# Fitting a nanobody to an AsnC/Lrp ligand-binding domain

An exposed β-sheet poses a chemical problem: a binder must cover its oily side chains while accommodating nearby charges and backbone groups that would otherwise bond to water. Here the sheet, bordered by a loop of glycines and aromatic residues, belonged to a bacterial transcription regulator containing an AsnC/Lrp ligand-binding domain.

Target sequence: MIAFVLCKLVAGLEQKAIQQIKSVRGVKDVYLTFGGWDAVLVAESDTIDKLSGLIVREVRGIHGVQTTETLVTTNL

Starting nanobody: QVQLVESGGGLVQAGGSLRLSCAASGRTLSNFLVGWFRRAPGKEREFVATIVVNTGGTFYTDSVKGRFTISRDHAKNTVSLQMNSLRPEDTAVYYCAALDLSREEASSGEFDYWGQGTRVTVSA

A model of the two together, with the target as the first chain:
């Protein structure tokens, strides 16, 4: 399944956070955006449980990631 | 409020091309994540391609990489999907969807706006 994860990042840490996000297994890409959210990352996972673990344990644990919101899609 | 209208669907032979367009009204798409999704008969809706309109970042599902190109037109407030080298398995209703990236609050877990869909049929 493919998910889009919206991220709010700490000002001044965006580039370091993005580089760490890109290194998380299951993250396919990450793009900067402008506005209320700072980045959109694309994650792929086999199950919703694995996706939730990736977000909670890996992405949210990165220094510079403040807030995330996930939109889950189906890629069957 | 944003209204999305897809166009460009039709019948085409395998190996052919179609260009889908997603026209938006109400608000500019500049602060949106815009995506194309498709639903084949008897299947769940699946992701095809997205673009972060203001920065231009694109992502494609593996089965369409190298064949499909998503693009934006700020002046026309549209997002397009150029579909080349079409295969029978690309047959589906194609939907445009938009997610407002300017919001400060959590979303409902879904894209905010959806078009009505445009039908693409690829004959063998």

All structures and binding effects described here came from computation, not laboratory measurement. Residues are numbered sequentially along each chain, not by an antibody scheme. Each round mutated the best nanobody so far, called the template.

## CDR2 and the center of the sheet

Round 1 introduced N54R, T55Q and G57K into CDR2. N54 had hydrogen-bonded to target T33 and F34, T55 had bonded to target L32, and G57 had grazed target Y31. The combination was predicted to be affinity-neutral, and the template stayed. R54 lost its hydrogen bonds while K57 settled against target Y31, so losses and gains may have cancelled.

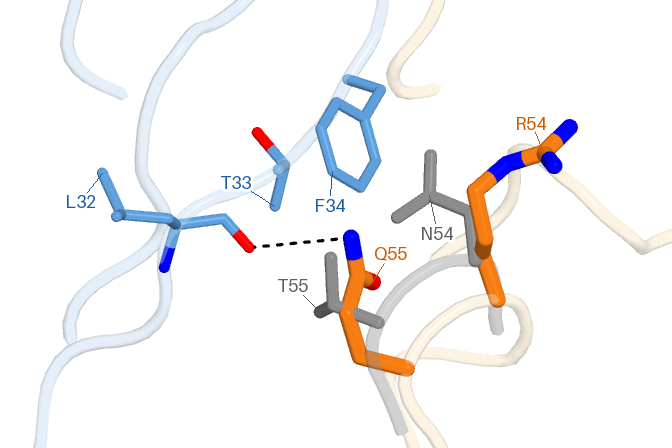
T55Q and N54R beside target L32, T33 and F34, with old side chains gray, new ones orange and target residues blue. Dashes in these pictures mark polar contacts in a single prediction; the text goes by what most predictions agree on, which may be fewer bonds.

Round 2 paired F59M in CDR2 with L101Y in CDR3. F59 had covered target K28, Y31 and V42, and L101 had lain against target L6, T33 and V40. In the model, this binder underperformed the template. It could not be placed reliably, leaving its contacts unknown.

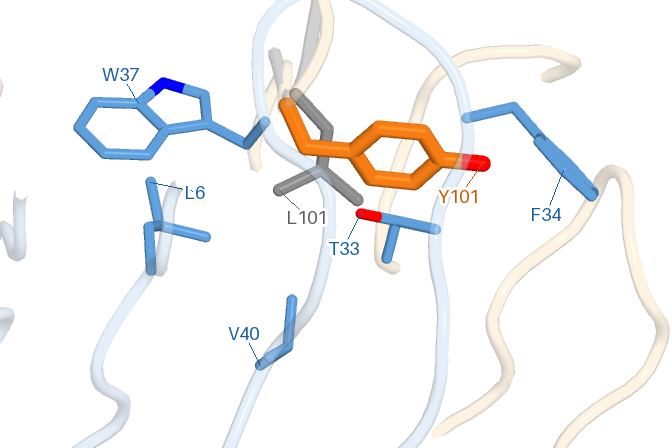
L101Y with target L6, T33, W37 and V40.

Round 3 tried V52I, N54S and T55S. V52 had touched target Y31 and T33, while the other two had bonded along target L32 to F34. The computed change in binding was negligible. I52 reached target V40, perhaps offsetting the hydrogen bonds that the serines gave up.

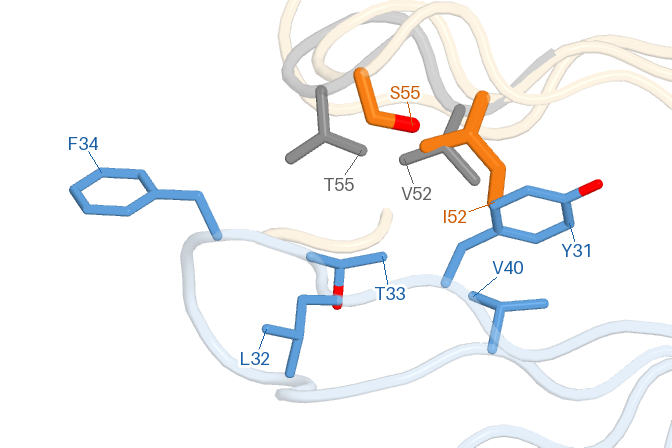
V52I and T55S near target Y31, L32, T33 and V40.

Round 4 applied F59L and L101G, shrinking the side chains over target V42 and L6, respectively. There was reason to expect weaker binding. No dependable arrangement emerged, so lost nonpolar coverage was only a plausible cause.

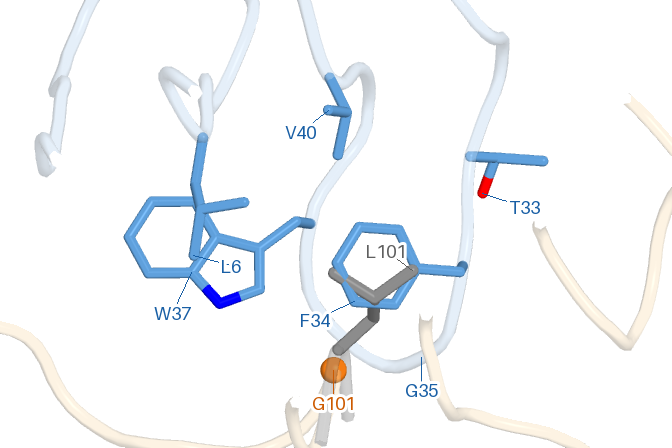
L101G with target L6, T33, W37 and V40.

## The patch around target L6 and W37

Round 5 combined T50V in CDR2 with R103T and A106L in CDR3. T50 had touched target F4, the R103 backbone had bonded to target W37, and A106 had met target E69. This variant was predicted to enhance affinity and became the template. V50 and T103 preserved those contacts, L106 also reached target L6, and binder G109 gained a backbone bond to target V72. Extra nonpolar burial probably helped, though no mutation was tested alone.

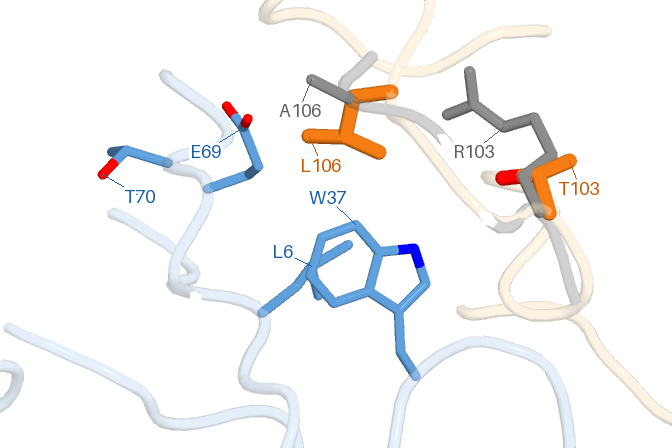
A106L and R103T beside target L6, W37 and E69.

Round 6 made L33I in CDR1 and L106I. L33 had contacted target F4 and V40, and L106 had spanned target L6 and E69. The modelled binder fell short of the template. I33 lost target V40 and I106 lost target E69, suggesting that branching nearer the backbone fitted less well.

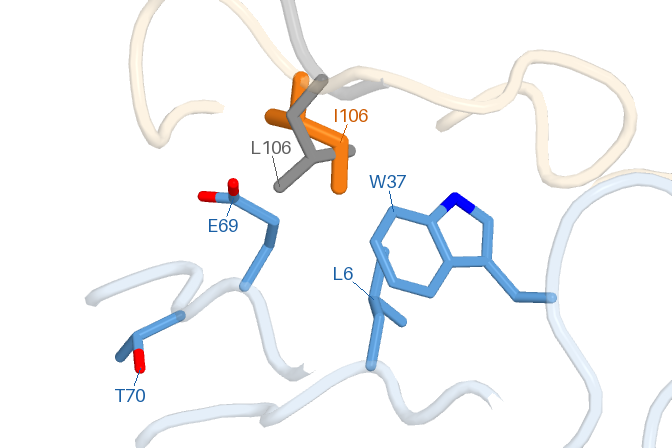
L106I beside target L6, W37 and E69.

Round 7 brought G57V, at the glycine skimming target Y31, and T103W, at the backbone link to target W37. Predicted binding showed a large decrease. V57 met target Y31 and W103 kept its bond, but binder L33 and V52 both lost target V40. The added bulk may have shifted the loops.

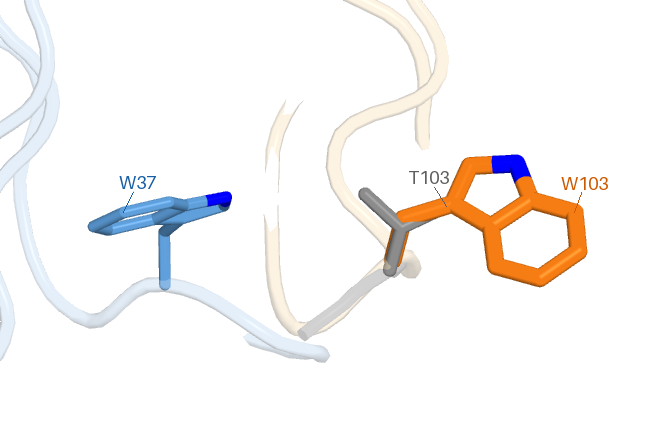
T103W next to target W37.

## CDR2 along target Y31

Round 8 joined V52F to G57D. V52 had rested on target Y31, T33 and V40, while G57 had hardly reached target Y31. Stronger binding was expected, and this became the template. F52 held the same partners and D57 leaned on target Y31, while binder N31 replaced N54 in bonding to the target F34 backbone. The ring may have filled the space better, although either mutation could have been responsible.

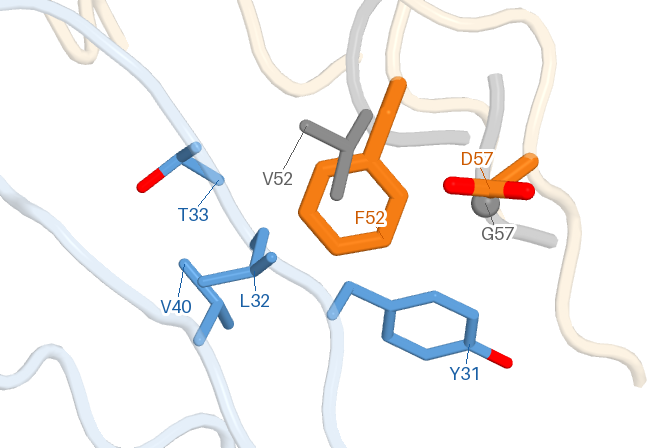
V52F and G57D against target Y31, T33 and V40.

Round 9 tested T58F, F59I and, in CDR3, L99Y. The T58 backbone had bonded to target Y31, F59 had covered target K28 and V42, and L99 had touched target L6. The set was predicted to reduce affinity sharply. Y99 gained a hydrogen bond to target W37, but backbone bonds from binder positions 58, 101, 103 and 104 vanished, suggesting that both loops had been unseated.

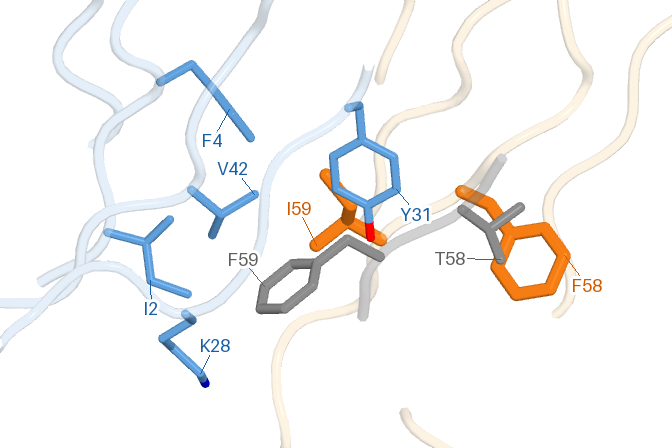
F59I and T58F near target K28, Y31 and V42.

Round 10 made F52I, N54S and D57I. F52 and D57 had both met target Y31, and N54 had only brushed target F34. In the prediction, this binder trailed the template by far. I52 lacked the ring's contacts with target T33 and V40, and binder N31 and T58 lost their hydrogen bonds, consistent with a looser fit.

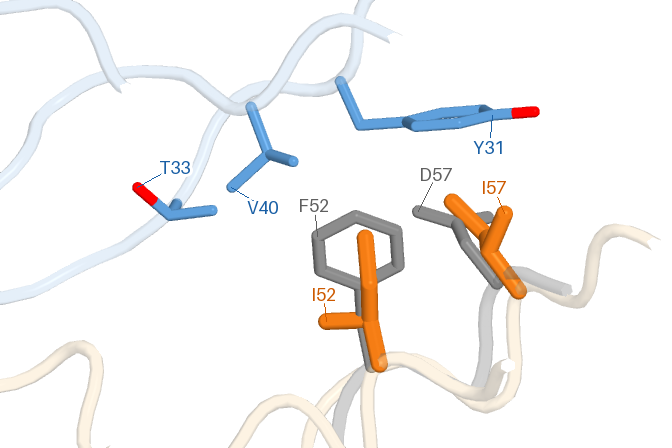
F52I and D57I against target Y31, T33 and V40.

## The target's glycine loop and neighboring strands

Round 11 introduced T103V and E105D into CDR3, where T103 had bonded to target W37 and E105 had grazed it. Computed binding was essentially unchanged, and the template stayed. V103 kept the backbone bond, suggesting that threonine's hydroxyl was dispensable. Binder E104 lost its bond to target K8 without evident cost.

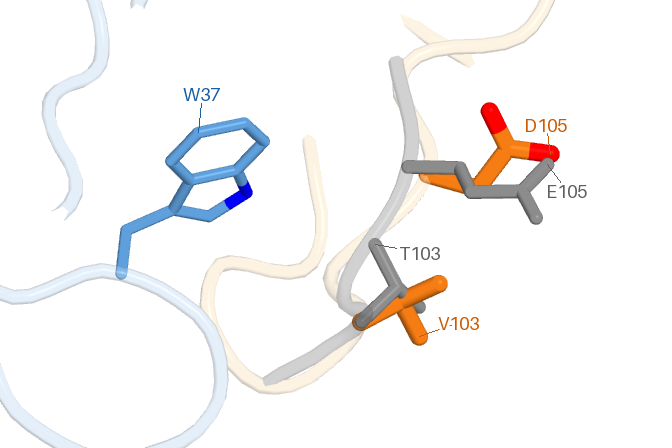
T103V and E105D next to target W37.

Round 12 paired S102L with E105I. S102 had shared a backbone bond with target G36, and E105 had sat at the edge of target W37. Binding was expected to weaken. L102 kept its bond, but I105 found no steady partner, and binder N31 and E104 lost their hydrogen bonds. Oily side chains may have been poorly buried here.

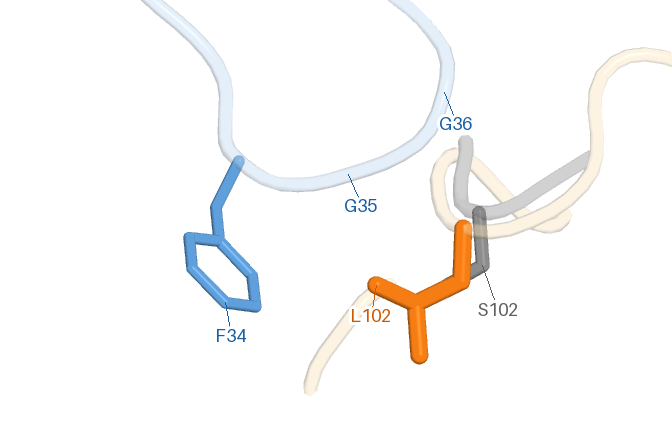
S102L beside target F34, G35 and G36.

Round 13 combined N31Q in CDR1 with F59V. N31 had bonded to the target F34 backbone, and F59 had lain over target K28 and V42. The variant was modelled as strongly affinity-reducing. Q31 lost the bond, V59 exchanged target K28 for Y31, and binder T58 lost its backbone bond. Both amide reach and ring size may have mattered.

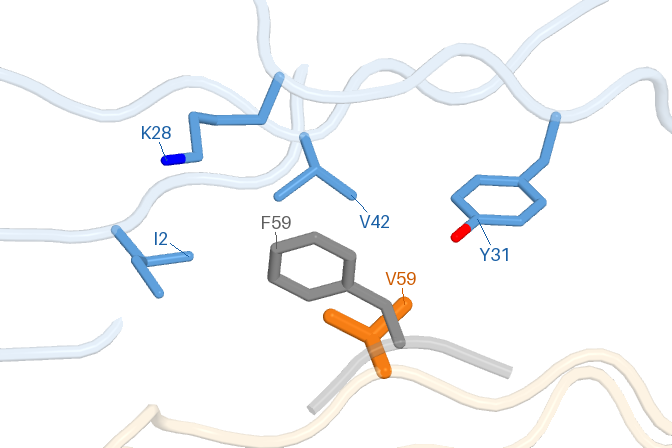
F59V among target I2, K28, Y31 and V42.

Round 14 tried L99W and E104P. L99 had touched target L6, and the E104 backbone had bonded to target K8. The binder was predicted to underperform the template. Yet W99 added target W37 and L71, and P104 kept the bond, so the contacts did not explain the result.

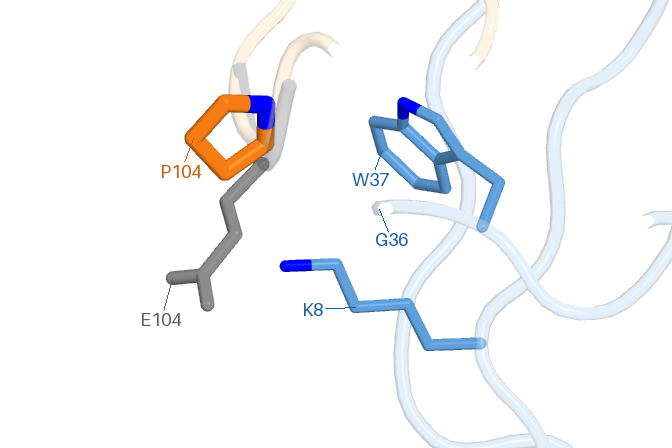
E104P near target K8, G36 and W37.

Round 15 made N54S, at the fringe of target F34, and S102D, at the backbone link to target G36. Predicted binding increased, and both were carried forward. S54 and binder N31 now nestled against target F34, while D102 only skimmed the loop. Closer packing may have helped, but N54S had also appeared in neutral and unfavorable combinations, so it could not take sole credit.

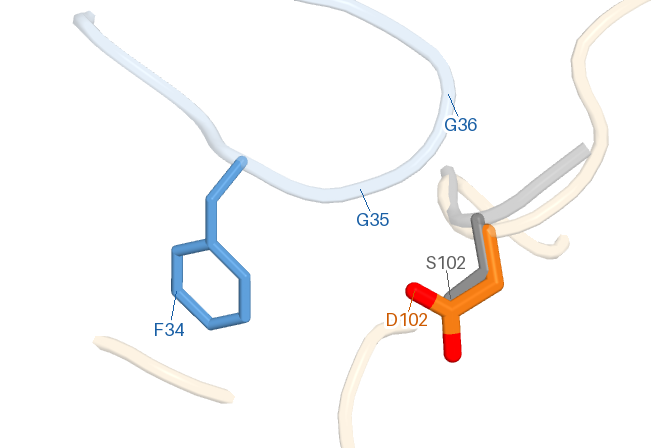
S102D beside target F34, G35 and G36.

Round 16 paired F59L with F111I in CDR3. F59 had covered target K28, D29 and V42, and F111 had covered target F4 and L71. There was reason to expect much weaker binding. L59 met target Y31 and V42, while I111 scarcely reached the target, suggesting that the smaller side chains could not replace the broad rings.

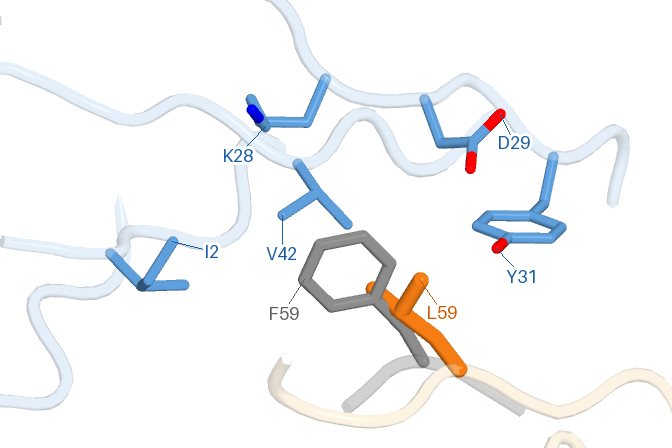
F59L among target K28, D29, Y31 and V42.

## The whole interface

The best design came from round 15 and carried T50V, V52F, N54S, G57D, S102D, R103T and A106L. It was predicted to bind far better than the starting nanobody.

Final sequence: QVQLVESGGGLVQAGGSLRLSCAASGRTLSNFLVGWFRRAPGKEREFVAVIFVSTGDTFYTDSVKGRFTISRDHAKNTVSLQMNSLRPEDTAVYYCAALDLDTEELSSGEFDYWGQGTRVTVSA

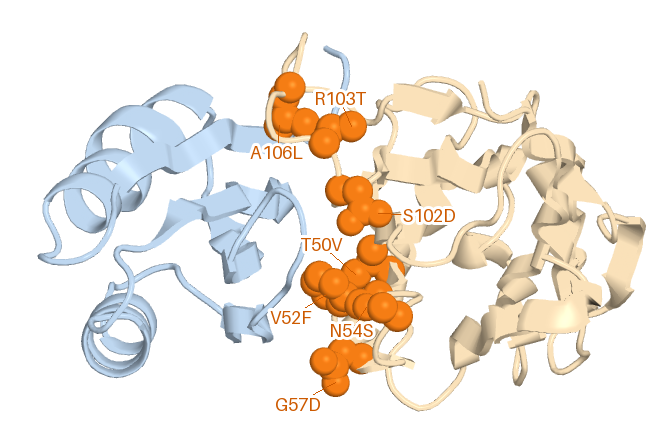
The final complex, with the target pale blue, the binder pale orange and side chains that differ from the start as orange spheres.

The predictions favored broad nonpolar cover for the sheet: binder F52 over target Y31, T33 and V40, binder F59 over target K28 and V42, and binder F111 over target F4 and L71. Binder V50 and leucines at 33, 99, 101 and 106 filled in around these rings, alongside the unmutated framework residues F37 and F47.

At the rim, they favored binder N31 bonding to target F34, compact residues at 54 and 103, and aspartates at 57 and 102, with backbone bonds from binder 58, 103, 104 and 109. They disfavored combinations that replaced F59 or L101, shrank the rings at 52 or 111, put large aromatics at 99 or 103, or made 57, 102 or 105 oily. Because mutations always came in groups, each single-position preference remained an inference.